# Notebook: a small binder for a helix-turn-helix protein

The target was a helix-turn-helix domain protein from the Terrabacteria group; such domains commonly bind DNA. The binder was a 65-residue miniprotein.

The site posed a mixed chemical problem. The target offered an exposed strand (Phe94 to Tyr99), whose backbone could pair with a binder strand. Beside it lay a greasy helical surface containing Leu104 and Leu108, ringed by both acids and arginines. A binder therefore had to bury oily side chains while matching charges at the rim.

All structures and binding effects here were computed, by modelling each complex and scoring its interface; nothing was measured.

Target sequence: MKRVVCLLSELPCACMNEPIGQRIARLRNELGWTQQELAERLAISRVAVSHIELGLSVPGERTITLLAGLFKREPLQLVAGTDYPPARAERLPFVTCRYTEVELQLALLARDCEWIAAVGPIATGRATAILDEWRIRLERLTQETTDRRELDLLAAARRNLDRYL

Starting binder: MRVKRVEPLDNGWLLIFFSDPRVVALVKDDQIYIYIEPSKYPPELSEEEWYEVLEGISRVIEEYR

Predicted complex (target, then binder):
């Protein structure tokens, strides 16, 4: 997951010709979405998503901006190193990142877990207290969320926390 | 990177300003939109700056809950 973003920032010139549709398909698959699920979020048909991913159509600036928000990228970062037309890339808007509260909290949780892992296997009171606060917070989010995808993400996060405790 | 000001708007939106004036967040219900105006310098937020933006938004949401 993180390697895809890091690779884009570190790629040599040969990767600047990646088909934009292929990149979109890869990022969609990394999120575990079907073409239909992506299409619903873009408010376009699944066939239109398929055509974009196959390189049969070039996504417009609006579509790129929405994809960037869904993939948590700047619009220019999303198209960098691809075959997306430079004239269209110049018209892309300011960065727009869209989060739900669940997605934001899970990003913060991942960072806290990285810190705890980096400190080492010290099962100290502080690390335990941090993980306990996260468990309470995840339970609250689960009670407040009705979106099925978010409930699945929260369930996975809660199972991962139980492995640390 | 820190939250500098929070401005409640009509219809339940919160407008959140950060110490970097190029960063603005809009929050309503469970939806969070983050605008980062691209500029010549600095080009993008670091991973640490990004974490600080997300954490700042999280604190604001809890304060206004």

In the starting model, binder strand 4 paired with the target strand through Ile32 and Ile34. Binder helix 1 laid Trp50, Leu54 and Ile57 over Tyr99, Leu104 and Leu108. This design was the first reference.

## E47P

Glu47, near the start of binder helix 1, made only slight contact with target Arg111. The mutation was predicted to be neutral, and the reference stayed. Pro47 had no steady target contact; probably little changed because there was little to lose.

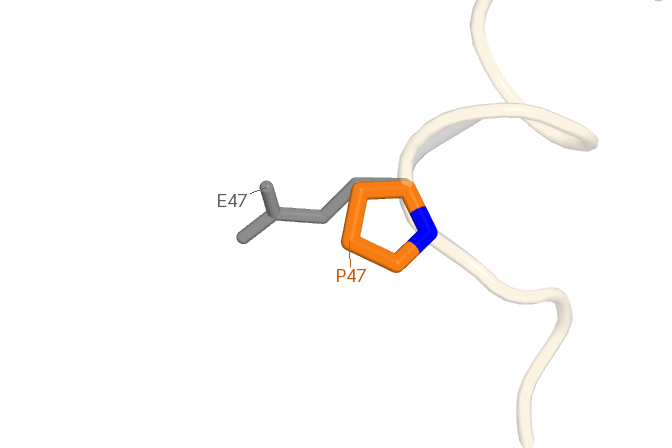
Close-up of E47P, with the old side chain gray, the new one orange and the target blue; no target residue lies close enough to be drawn. The close-ups each come from a single predicted structure, whose polar contacts are dashed; the discussion ignores those that don't recur across predictions.

## R65N

Arg65, at the binder's C-terminal end, formed salt bridges with target Glu101 and Glu144, despite lying near the like-charged Arg140. Predicted affinity fell, so the reference was kept. Asn65 found no steady partner, and binder Glu62 also lost its salt bridge with Arg140. Neutral asparagine cannot replace arginine's charge pairing, the likely reason for the loss.

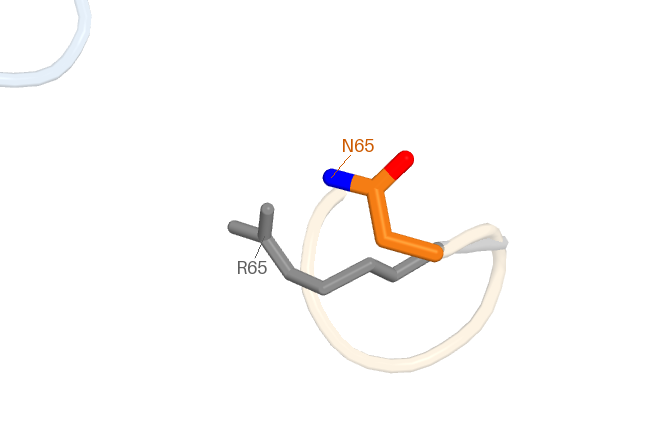
Close-up of R65N, with no target residue near enough to be drawn.

## E55P

Glu55, in the middle of binder helix 1, only grazed target Leu108. The mutant came out behind in the prediction and was set aside. Pro55 did pack against Leu108, but the pose shifted and binder Tyr51 lost its own contact there. Proline fits poorly inside a helix, which may explain the drop.

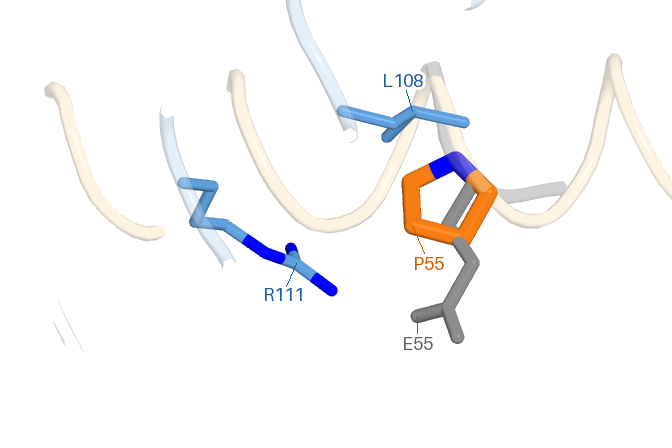
Close-up of E55P beside target Leu108 and Arg111.

## R65L

This mutation returned to Arg65 and its salt bridges with target Glu101 and Glu144, this time offering an oily replacement. It was disfavored by the calculation, leaving the reference unchanged. Leu65 had no steady contact. The pose shifted, and Glu62 exchanged Arg140 for Arg137 as its salt-bridge partner. As with asparagine, the new side chain had no charge to offer the target's acids.

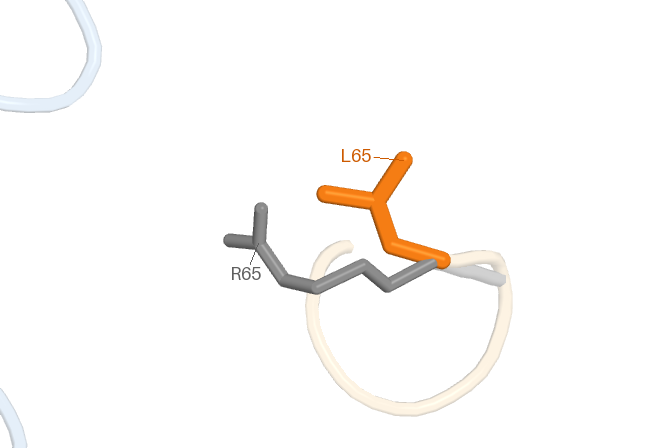
Close-up of R65L, with no target residue near enough to be drawn.

## D10P, V24F, K28L, E47R

Four mutations were made together. Asp10 on strand 1, and Val24 and Lys28 on strand 3, had no steady target contacts; Glu47 still only brushed Arg111. The mutant was predicted to bind more tightly and became the new reference.

Pro10 now packed on target Glu40 and Ala43, Phe24 on Thr65 and Pro93, and Arg47 formed a salt bridge with Glu114. Leu28 gained nothing steady. The pose also shifted, bringing binder Trp13 onto Leu70 and Leu26 onto Leu66. Added oily and charge-paired contacts plausibly helped, but the four shares cannot be separated.

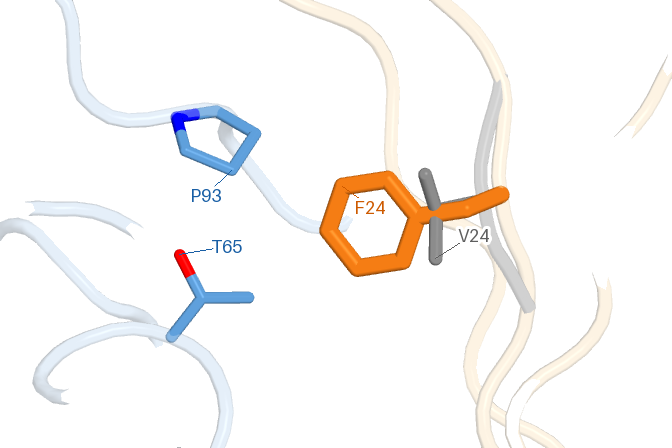
Close-up of V24F beside target Thr65 and Pro93.

## F24Y, D30K, L54E, E62Q

In the reference, Phe24 packed on target Thr65 and Pro93, and Leu54 on Tyr99 and Leu108. Asp30, in a loop, made a backbone hydrogen bond with Glu101 but sat near the like-charged Glu150. Glu62 paired with Arg140. Predicted affinity fell steeply with all four changed, and the reference stood.

Tyr24 scarcely reached Pro93, Lys30 kept the backbone bond, and Gln62 lost its partner. Glu54 still touched the greasy patch and hydrogen-bonded to Tyr99. Placing a charge among leucines may have been costly, though the set does not isolate it.

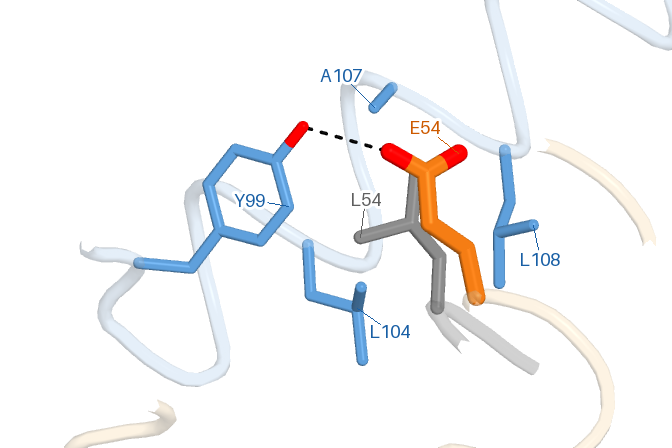
Close-up of L54E beside target Tyr99, Leu104, Ala107 and Leu108.

## I32K

Ile32, on central binder strand 4, paired its backbone with target Tyr99 and packed its side chain on Tyr99 and Leu104. The mutation was predicted to be strongly deleterious; the reference did not change. The model no longer placed the binder reliably, so no new contacts can be read. A likely reason is that lysine's charge suits this oily pocket badly.

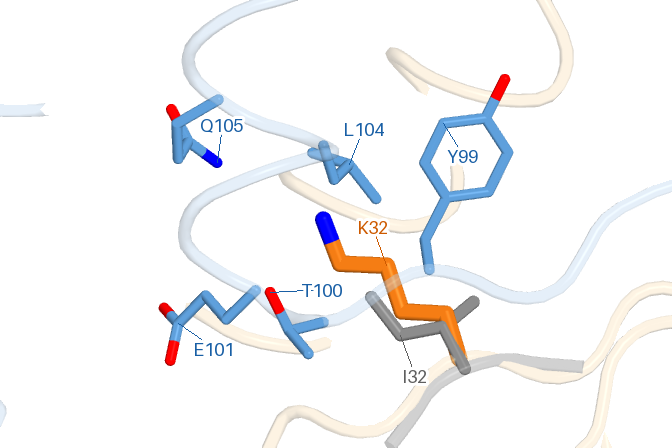
Close-up of I32K, laid onto the earlier pose near target Tyr99, Thr100, Glu101, Leu104 and Gln105.

## F24Y, I32R, E55D, I61V

Here Phe24 and Ile32 changed along with two helix 1 residues: Glu55, which now packed on and salt-bridged target Arg111, and Ile61, which lightly touched Glu101. The mutant came out far behind in the prediction, and the reference was retained. Again the binder had no dependable placement. Arginine at 32 brought the same mismatch of charge with grease as lysine, but the other three mutations may have contributed.

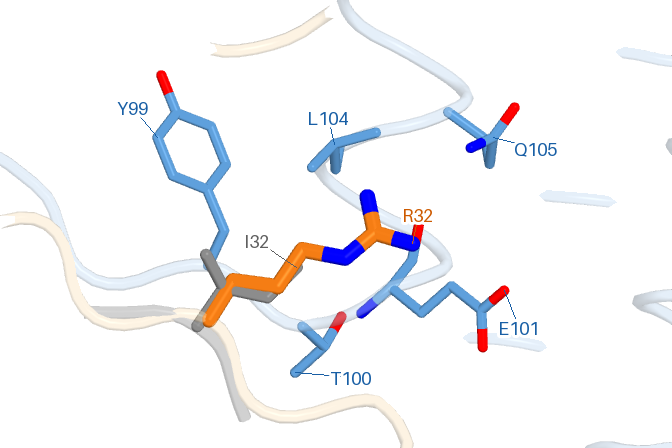
Close-up of I32R, laid onto the earlier pose near target Tyr99, Thr100, Glu101, Leu104 and Gln105.

## F24L, Y51V, E55Q, R65M

These mutations touched four working contacts: Phe24 on target Thr65 and Pro93, Tyr51 on Arg111, Glu55 in its salt bridge with Arg111, and Arg65 in its salt bridges with Glu101 and Glu144. The group was heavily disfavored by the calculation and was not carried forward. No trustworthy pose emerged. Removing two charged partners and two aromatic rings at once probably weakened the interface, without showing which loss mattered most.

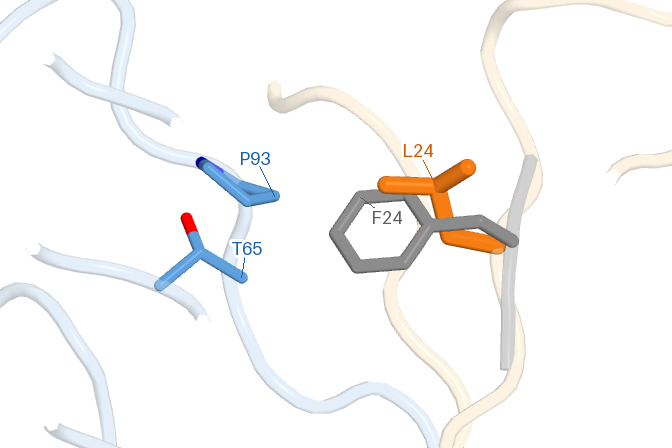
Close-up of F24L, laid onto the earlier pose near target Thr65 and Pro93.

## I32E

Ile32, packed on target Tyr99 and Leu104, was now tested alone with a negative charge. The mutant was predicted to bind much more weakly, and the reference remained. The modelled placement was lost once more. Since lysine alone had fared similarly, charge of either sign seems unsuited to this spot.

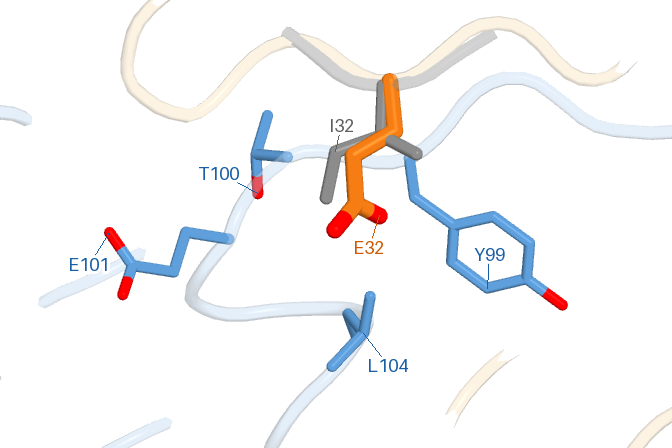
Close-up of I32E, laid onto the earlier pose near target Tyr99, Thr100, Glu101 and Leu104.

## Q31G

Gln31, at the start of binder strand 4, lightly touched target Lys72, Arg98, Tyr99 and Thr100. The mutant came out ahead in the prediction and became the new reference. Gly31 itself made only faint contact with Arg98 and Tyr99. Its neighbor Asp30 gave up the backbone bond with Glu101, but gained a salt bridge with Lys72 and a backbone hydrogen bond to Arg98. Glycine's small size and flexibility may have allowed this rearrangement.

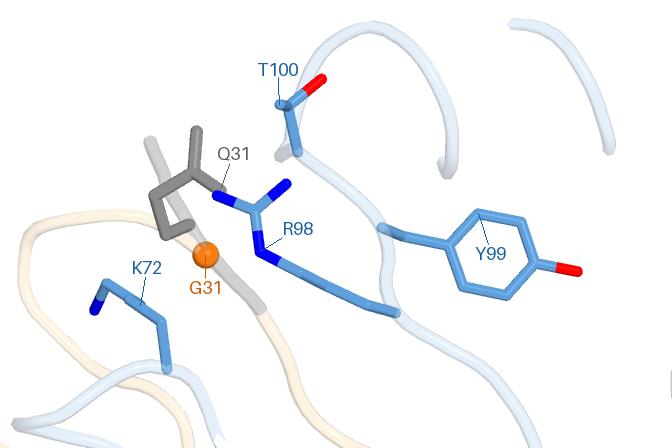
Close-up of Q31G beside target Lys72, Arg98, Tyr99 and Thr100.

## P38I

Pro38, in the loop after strand 4, packed on target Arg91 and Leu92. Its replacement was predicted to be severely deleterious, so the reference held. The model gave no reliable pose. Isoleucine is also oily, so lost greasiness does not explain the result; proline's rigidity may matter in this loop.

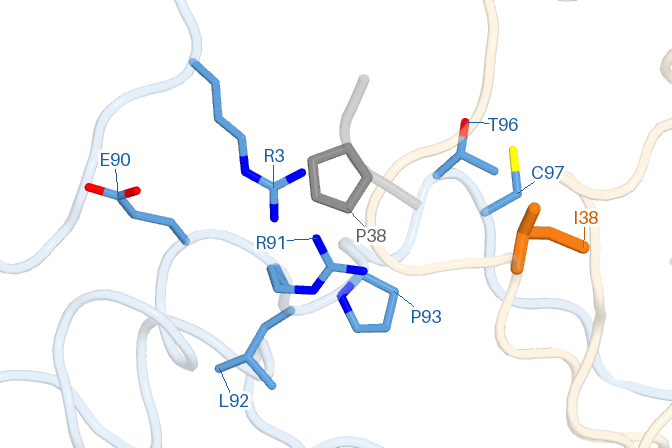
Close-up of P38I, laid onto the earlier pose near target residues including Arg91, Leu92 and Pro93.

## L54F

Leu54, on helix 1, packed on target Tyr99, Leu104 and Leu108. With phenylalanine, predicted affinity fell, and the reference was kept. Phe54 retained all three contacts and added Ala107, so the contacts do not explain the loss. The bulkier ring may simply have fitted less comfortably.

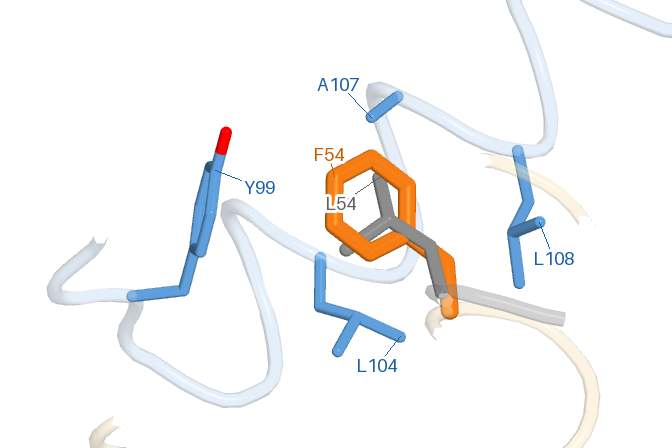
Close-up of L54F beside target Tyr99, Leu104, Ala107 and Leu108.

## Y35R

Tyr35, on strand 4, packed on target Thr65, Pro75, Pro93 and Val95. The mutation was very strongly disfavored by the calculation, and the reference stayed in place. Arg35 only skimmed Phe94, while neighboring Ile36 lost its backbone bond and packing there. Exchanging an aromatic ring for a charged chain probably sacrificed the broad oily contact.

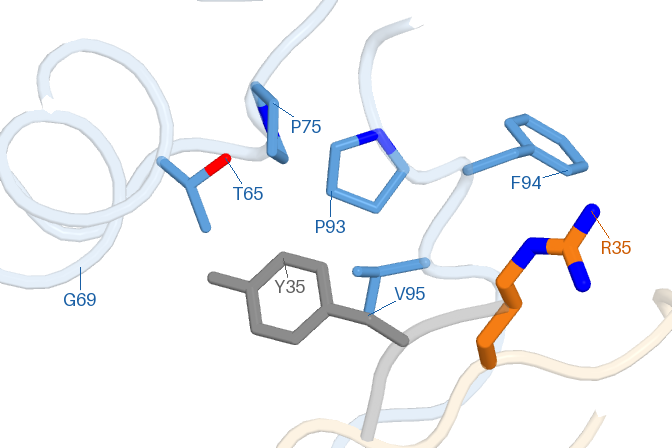
Close-up of Y35R beside target Thr65, Gly69, Pro75, Pro93, Phe94 and Val95.

## E37R

Glu37, in the loop just after strand 4, barely met target Pro93. The mutation was predicted to be beneficial, and the mutant became the reference. Arg37 packed on target Glu61 and formed a salt bridge with it. Reversing the binder's charge opposite an acid is a sensible explanation.

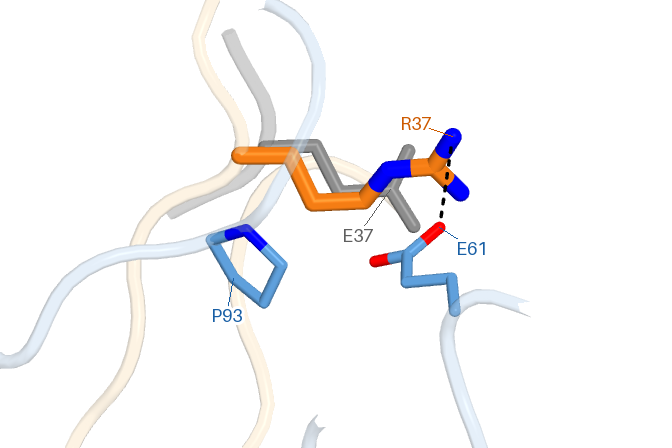
Close-up of E37R beside target Glu61 and Pro93.

## I32K, I34V, W50Y, S58D

Ile32 and Ile34 both paired with the target strand and packed on Tyr99. On helix 1, Trp50 packed on target Thr96 and Cys97, and Ser58 hydrogen-bonded to Gln105. Changing all four made predicted affinity drop sharply; the reference was unchanged. No dependable pose remained. Lysine at 32 had already failed alone, so it may account for much of this, leaving the other three unjudged.

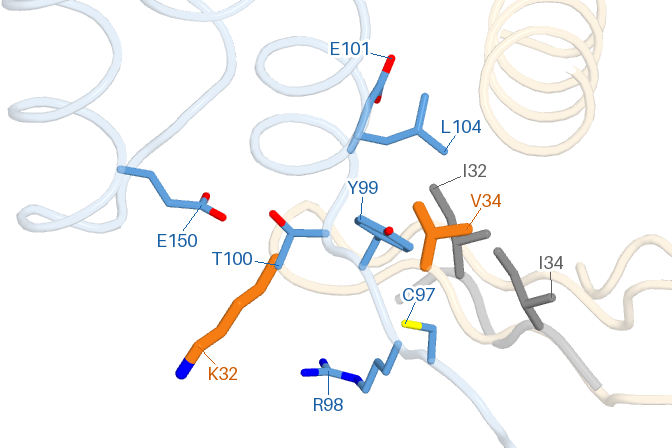
Close-up of I32K and I34V, laid onto the earlier pose near target residues including Cys97, Tyr99 and Leu104.

## The final reference

The best design overall was the E37R mutant, which also carried D10P, V24F, K28L, E47R and Q31G. It was predicted to bind far more tightly than the starting design, with a confidently modelled interface.

Final binder: MRVKRVEPLPNGWLLIFFSDPRVFALVLDDGIYIYIRPSKYPPELSREEWYEVLEGISRVIEEYR

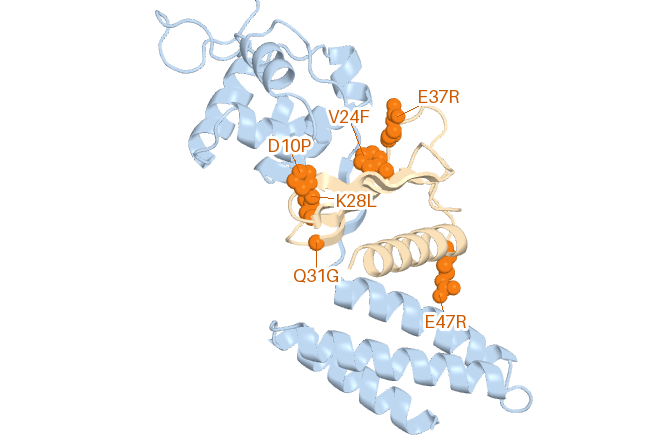
The whole final complex, with the target pale blue, the binder pale orange and the side chains changed from the start shown as orange spheres.

## What this target wants from a binder

The predictions favor a binder strand that pairs with target residues 94 to 99 and keeps its oily side chains. Position 32 needs an uncharged, greasy residue such as isoleucine against Tyr99 and Leu104: lysine and glutamate each failed alone. Position 35 favors tyrosine's aromatic surface over arginine, and position 38 favors proline over isoleucine.

On the helix, leucine at 54 is preferred to phenylalanine; glutamate there also lost, but only within a group. Proline at 55 is best avoided.

At the rim, charge should oppose charge. Arginine at 65 suits Glu101 and Glu144, and neither asparagine nor leucine replaced it. Arginine at 37 suits Glu61. Arginine at 47 may suit Glu114, and phenylalanine at 24 may suit Thr65 and Pro93, but both arrived in a group, so their separate worth is unproven. Glycine at 31 is favored, perhaps because it lets Asp30 reach Lys72.

Above all, the predictions warn against putting charge into the greasy center, or giving up a salt bridge at the edge for a side chain that cannot form one.